The target is a DUF3850 domain-containing protein from Lactococcus.

Target sequence: MKTHELKLDVKYFDEVKNGTKNFEIRKNDRDFKVGDILILKAFMPGLKTFVKWGEIINPLNDYRMSHNYMSCAEKEADTIKVKIVEIMSWDQLSEPDDEKSMFSFETVNSQIQQVLKDYFKADRLPKGFAILGIEVVK

Starting binder sequence: NKLKDFKKKLIKLFKAGDGDVEELAEIIEDFLEENVDDDEEKEKLKKFFFNIIIQLLYQRENQ

Predicted structure:
């Protein structure tokens, strides 16, 4: 069992945390295996900054408290601990679907296609990538 | 002063453009490199200006 530390776009943070998004699409360059742990750190890719949720003095209005994500150091970032429960790599997508696979469910596949469209501008998994099925761990 | 003027510039740039956040991050880092020598102060100000952008994104999303 290995533990991998990865950035998670904060826009998906709540969905992963509550289990409504149960997969991650990642470059297959870390020897991911079923049973491995992912520590997903809240991150804003556009600003290239880690973030955490909390109360701060509103930077647009010096005297108001706000509740928002705020820029922070990597070790301060909000995290989600998940376990890899299934892996489908790019080279495995040319094989017949396993009916028991979580990736065979229409709702999961539809979410995967939406992420591919939004982040990869693609209608299929890019070469060298894998889809990691995940479960939140306490 | 320079910090207040830069804050106003960032807000203006965000509102005037389509909010290319990556470009704004680069503008912030360039400003800090030119105007702040101390690494600890530079990091604090970077977080401050990034939080301005984060708050602006929040406001736009909730309009």
């Amino acid at each position: 069992m290995k533990t991998h530390e990865l950035k998670l776009d904060v826009k998906y943070f709540d969905e992963v945390k509550n289990g409504t998004k149960n997969f991650e699409i990642r470059k297959n360059d870390r020897d991911f295996k079923v049973g491995d742990i992912l520590i997903l750190k809240a991150f804003m890719p556009g600003l290239k900054t880690f973030v955490k949720w909390g109360e701060i003095i509103n930077p647009l209005n010096d005297y108001r408290m706000s509740h928002n994500y705020m820029s922070c150091a990597e070790k301060e970032a909000d995290t989600i601990k998940v376990k890899i429960v299934e892996i489908m790599s790019w080279d495995q997508l040319s094989e017949p679907d396993d009916e028991k696979s979580m990736f065979s469910f229409e709702t999961v596949n539809s979410q995967i296609q939406q992420v591919l469209k939004d982040y990869f501008k693609a209608d299929r998994l890019p070469k060298g990538f894998a889809i990691l099925g995940i479960e939140v761990v306490k | 002063n320079k910090l207040k003027d830069f804050k106003k510039k960032l807000i203006k740039l965000f509102k005037a453009g389509d909010g290319d956040v990556e470009e704004l991050a680069e503008i912030i880092e360039d400003f800090l490199e030119e105007n702040v020598d101390d690494d600890e102060e530079k990091e604090k100000l970077k977080k401050f200006f990034f939080n301005i952008i984060i708050q602006l994104l929040y406001q736009r999303e909730n309009q």

The structures and outcomes described here all come from a structural model, so they are plausible predictions that no experiment has checked.

## Asparagine at position 7

The first variant has asparagine in place of Lys7, in the binder's first helix. In the parent, which for now is the starting design, this lysine hydrogen-bonds to the backbone of Pro59 in a target loop. The prediction is a worse binder.

Asn7 makes no lasting contact with the target, probably because it is too short to reach the backbone as lysine does. The third helix is affected too: binder Lys47 loses its packing against target Ser71, and binder Gln55 leaves target Asn58 and Leu60 while settling against Asn68. The lysine may therefore help hold this loop in position against the binder. Lys7 stays.

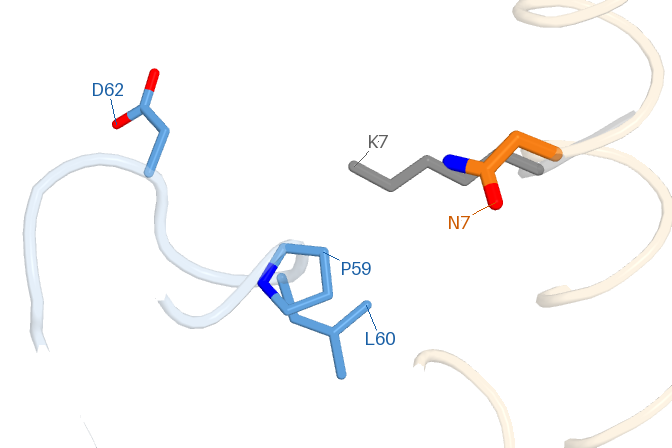
Asparagine (orange) in place of binder Lys7 (gray), with target Pro59, Leu60 and Asp62 in blue. Here and below, any dashes link polar atoms that lie close in one sampled model; some don't hold up in repeat predictions, and the text doesn't count them.

## Phenylalanine at position 54

Binder Ile54, in the third helix, packs against a hydrophobic cluster formed by target Met44, Leu47 and Met70. After phenylalanine is put in its place, the predicted affinity for the target is much lower.

The model no longer finds a convincing way to seat the binder, so there are no new contacts to interpret. Phenylalanine is hydrophobic too, which suggests that the trouble is size and shape. A broad, rigid ring probably cannot fit where the compact, branched isoleucine does without pushing the two proteins apart. The parent keeps Ile54.

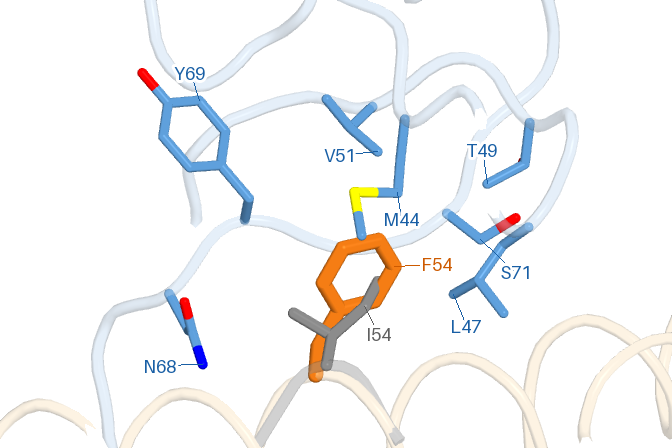
Phenylalanine in place of binder Ile54, with target residues including Met44, Leu47, Thr49 and Ser71.

## Valine at position 53

The neighboring Ile53 of the binder rests on target Leu47, a loop residue. With valine in place of Ile53, the binder is expected to bind the target about as before.

Val53 still packs against Leu47. Valine is isoleucine with one carbon fewer and the same branching next to the backbone, and that seems to be enough for this contact. With nothing gained, the substitution is not carried forward.

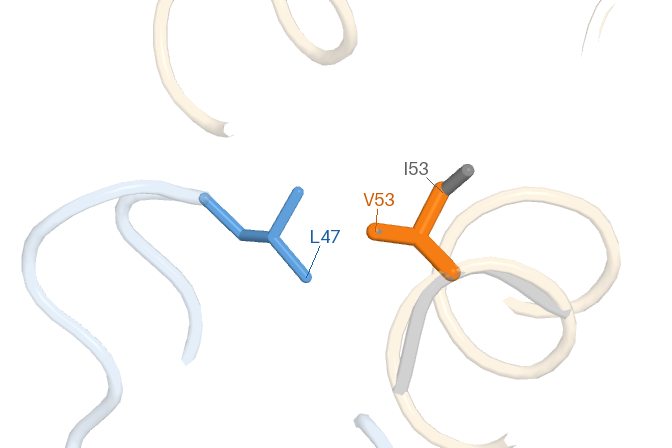
Valine in place of binder Ile53, beside target Leu47.

## Glutamate at position 59

This variant has glutamate in place of binder Gln59, which lies toward the end of the third helix and only grazes target Leu60. The model predicts a better binder.

Glu59 itself does little that is visible, just brushing target Asn58 and Leu60. One helical turn away, however, binder Gln55 gains a hydrogen bond to Ser66 on a target strand. Exchanging an amide for a carboxylate of nearly the same shape may let this end of the helix settle a little differently. The glutamate forms no salt bridge with the target, though, and its own contacts do not explain the gain. This variant becomes the parent.

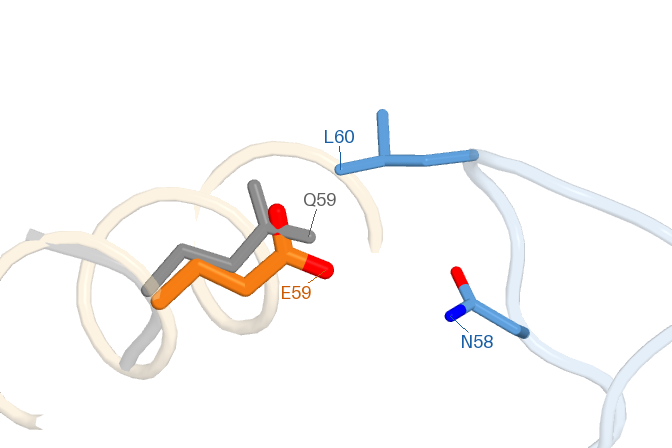
Glutamate in place of binder Gln59, with target Asn58 and Leu60.

## Histidine at position 47

Earlier in the third helix, binder Lys47 lies against target Ser71 and Cys72, where a strand gives way to a loop. After histidine is put in place of Lys47, the computed affinity is higher.

His47 keeps both packing contacts and adds a hydrogen bond to Ser71. Binder Ile54 now packs against that serine as well. The likely advantage is that the imidazole ring offers a flat surface and a hydrogen-bonding nitrogen in one compact group, with less flexibility to give up than a lysine chain. The variant, carrying both His47 and Glu59, is the new parent.

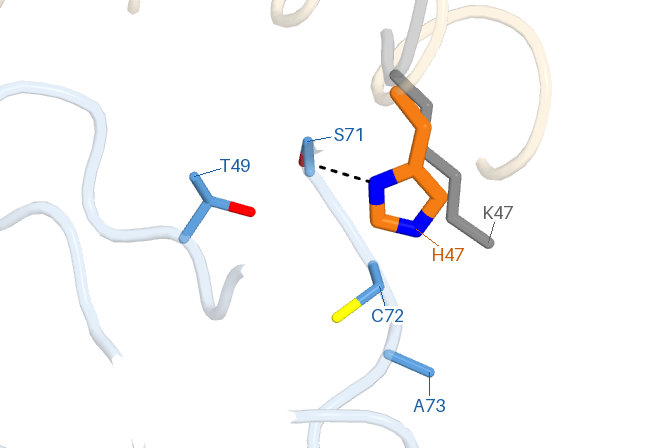
Histidine in place of binder Lys47, with target Thr49, Ser71, Cys72 and Ala73.

## Glutamate at position 39

Here glutamate goes in place of binder Asp39, which sits near the start of the third helix and has no persistent contact with the target. The prediction is essentially no change in binding.

Glu39 does not engage the target either. The substitution keeps the charge and adds one methylene away from the interface, so there is little reason for the target to respond. The parent keeps Asp39.

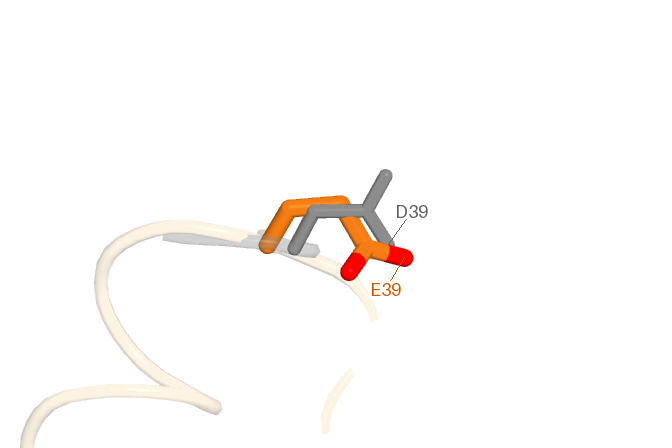
Glutamate in place of binder Asp39, with no target residue near enough to be shown.

## Glutamate at position 4

Binder Lys4, in the first helix, also has no regular partner on the target. With glutamate in place of Lys4, the modelled affinity is about the same.

Glu4 remains clear of the target. Even a charge reversal seems to pass unnoticed here, which suggests that the effect seen at nearby Lys7 comes from its particular hydrogen bond more than from a general need for positive charge on this helix. Lys4 is retained.

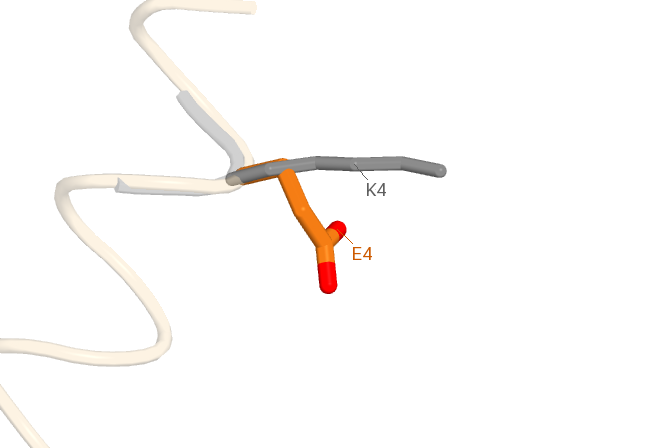
Glutamate in place of binder Lys4, with no target residue close by.

## Glutamine at position 11

Binder Ile11, one turn along from Lys7, packs against target Leu60. Given glutamine in place of Ile11, the binder is predicted to bind about as readily as the parent.

Gln11 still lies against Leu60, presumably using the methylene groups below its amide. Two contacts drop out elsewhere, binder Ile54 with target Ser71 and binder Tyr58 with target Asn68, at no evident cost. Position 11 apparently does not need a strictly hydrophobic residue. The parent is unchanged.

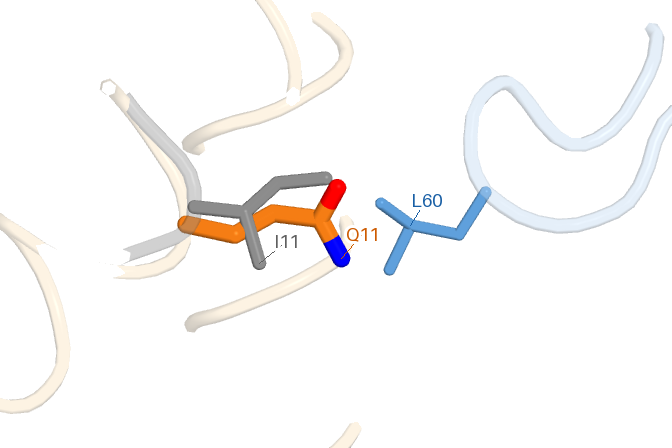
Glutamine in place of binder Ile11, beside target Leu60.

## Alanine at position 56

This variant has alanine in place of binder Leu56, which packs on the same target Leu60 from the third helix. The model gives no appreciable change in binding.

Ala56 hardly reaches Leu60, so most of a leucine-to-leucine contact can go without a clear penalty. That contact probably contributes little, and alanine, which is nonpolar and very comfortable in a helix, may disturb nothing around it. Leu56 stays in the parent.

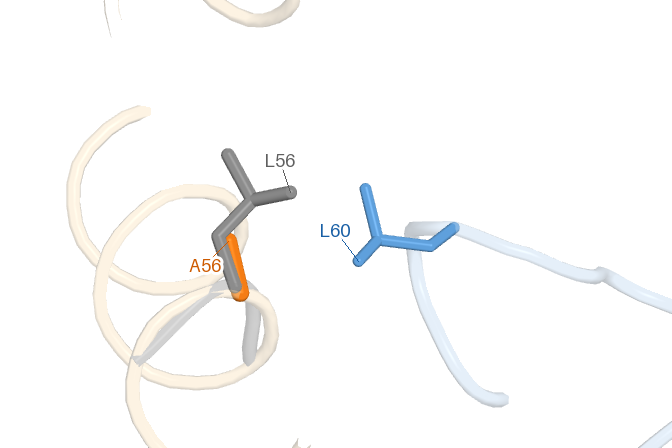
Alanine in place of binder Leu56, beside target Leu60.

## Valine at position 58

Binder Tyr58, late in the third helix, leans on Asn68 in a target strand. After valine is put in place of Tyr58, the expected affinity is much the same.

The shorter Val58 makes only glancing contact with Asn68. The ring's packing against this polar side chain therefore seems dispensable, in keeping with its harmless loss in the Gln11 variant. The substitution is not kept.

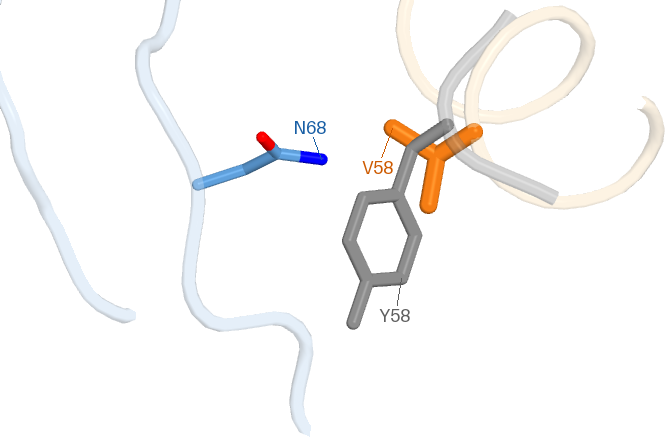
Valine in place of binder Tyr58, beside target Asn68.

## Valine at position 11

Valine now goes in place of binder Ile11, the first-helix residue that rests on target Leu60. The binder is predicted to bind the target about as before.

Val11 only skims Leu60. Since both a polar residue and a smaller hydrophobic one are tolerated, close hydrophobic packing at position 11 probably adds little. The parent keeps its isoleucine.

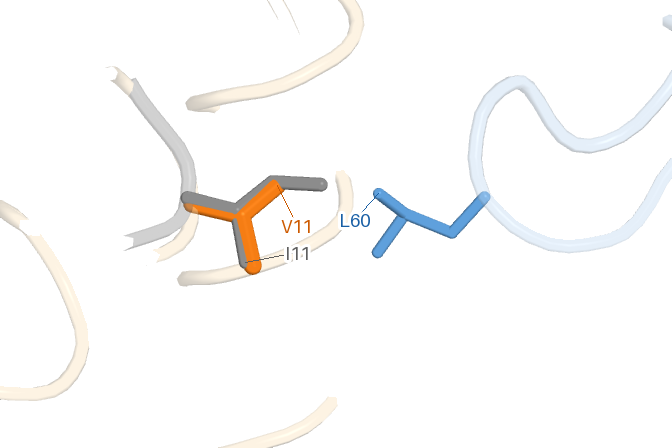
Valine in place of binder Ile11, with target Leu60.

## Asparagine at position 56

This variant has asparagine in place of binder Leu56, again altering the third helix where it meets target Leu60. The computed result is a worse binder.

Asn56 still packs against Leu60, but binder Ile11 loses its contact with that residue. Lost packing alone is an unlikely cause, since Ala56 and Val11 each gave up most of theirs without penalty. More probably, a polar amide is poorly accommodated against the leucine, where it may shed water without finding a hydrogen-bond partner. Asparagine is also a weaker helix former than leucine or alanine. Leu56 is retained.

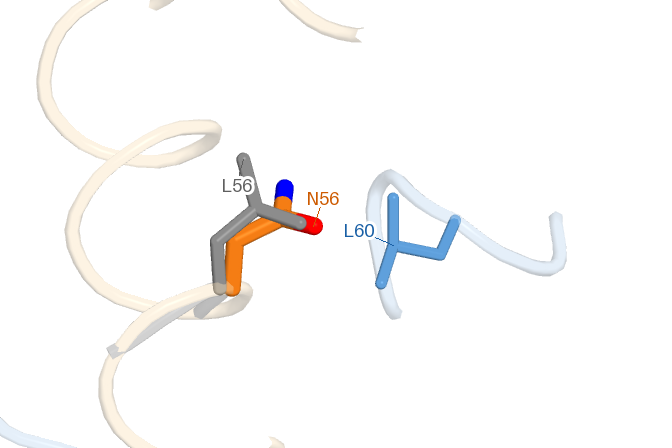
Asparagine in place of binder Leu56, with target Leu60.

## Tyrosine at position 51

Binder Asn51, in the middle of the third helix, packs against target Met70 and hydrogen-bonds to the backbone of target Ser71. With tyrosine in place of Asn51, the predicted affinity is lower.

Tyr51 touches more of the target, packing on Ile56, Pro59 and Met70 and hydrogen-bonding to Ser66, while binder Gln55 picks up a hydrogen bond to target Asn68. But the bond to the Ser71 backbone is gone, as is the packing of binder Ile54 on that serine. The small amide probably pins the helix close to the target strand, and the ring's wider reach does not seem to make up for losing it. Asn51 stays.

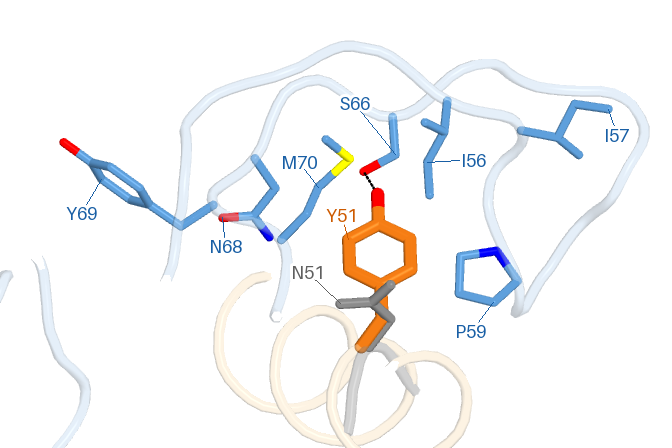
Tyrosine in place of binder Asn51, with target residues including Ile56, Pro59, Ser66 and Met70.

## Tryptophan at position 59

Binder Glu59 makes only light contact with target Asn58 and Leu60. With tryptophan in its place, the binder is expected to bind about as well as the parent.

The contacts change considerably. Trp59 spreads over target Ile56, Ile57, Asn58, Arg64, Met65 and Ser66, and hydrogen-bonds to the Ile57 backbone. Binder Lys15, Asn51 and Gln55 gain packing on target Leu60, Ser71 and Ile56, respectively. Against that, binder Lys7 and Ile52 both let go of target Pro59, and binder Ile53 leaves target Leu47. The indole appears to trade one set of contacts for another of similar worth. The parent keeps Glu59.

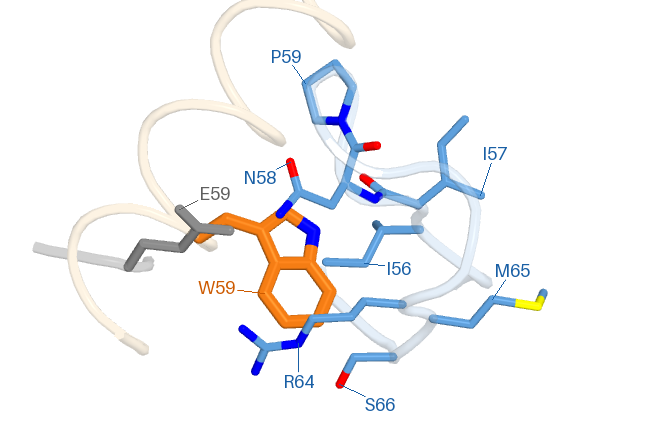
Tryptophan in place of binder Glu59, with target residues Ile56 to Pro59 and Arg64 to Ser66.

## Tyrosine at position 59

Tyrosine goes in place of the same binder Glu59, at the fringe of target Asn58 and Leu60. The prediction is no real change in binding.

Tyr59 packs against target Ile56, Ile57, Asn58 and Arg64, and hydrogen-bonds to the backbone of Arg64 and Ser66. The gains and losses elsewhere are the same as with tryptophan, so both rings seem to favor one alternative arrangement. As both also match glutamate, a negative charge is apparently not the only way to do well here. Glu59 remains.

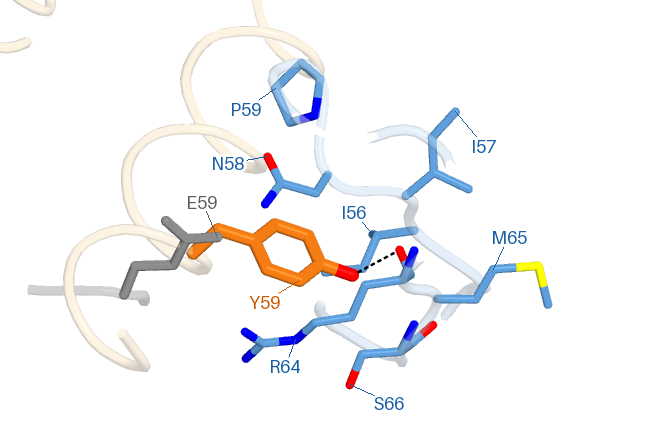
Tyrosine in place of binder Glu59, with target residues including Ile56, Ile57, Asn58, Arg64 and Ser66.

## Aspartate at position 22

In the parent, Glu22 of the binder's second helix packs against Gly46 in a target loop. After aspartate is put in place of Glu22, the modelled affinity is about the same.

The shorter Asp22 just brushes target Pro45 and Gly46, suggesting that this contact is peripheral. The salt bridge that Glu22 made with target Lys48 in the starting design is already absent from the parent. The substitution is not carried forward.

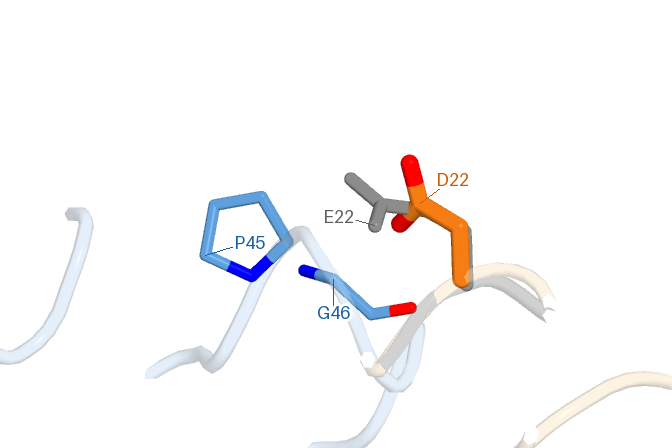
Aspartate in place of binder Glu22, with target Pro45 and Gly46.

## The resulting design and what the target favors

The best design has histidine in place of Lys47 and glutamate in place of Gln59. It is predicted to bind far better than the starting design, and the model is confident of its interface.

Final binder sequence: NKLKDFKKKLIKLFKAGDGDVEELAEIIEDFLEENVDDDEEKEKLKHFFFNIIIQLLYERENQ

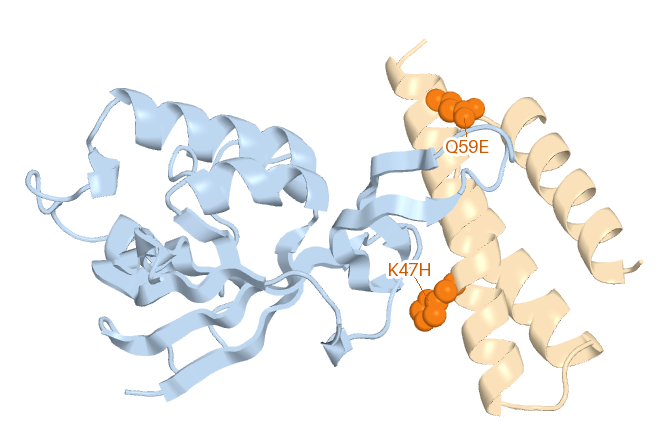
The whole final complex, with the target in pale blue, the binder in pale orange, and the substituted His47 and Glu59 side chains as orange spheres.

The predictions favor a binder whose third helix carries the interface with close-fitting side chains. At the center, binder Ile54 meets target Met44, Leu47 and Ser71, and a compact aliphatic residue is strongly preferred there to phenylalanine. Target Leu47 is also covered by binder Val21, Ala25, Phe50 and Ile53. Valine serves equally well at 53, and the other three were not varied.

Well-placed hydrogen bonds seem to matter around that center. The model favors histidine at binder position 47 for target Ser71, the small amide of Asn51 for the Ser71 backbone, and the long reach of Lys7 for the backbone of target Pro59. At binder position 59, glutamate is preferred to glutamine and comes with a bond from binder Gln55 to target Ser66, while aromatic rings add contacts without further predicted benefit.

Binder positions 4, 11, 22, 39 and 58 tolerate the substitutions tried, and position 56 accepts leucine or alanine. The predictions argue against asparagine at 7 or 56, and against bulky rings at 51 and especially 54.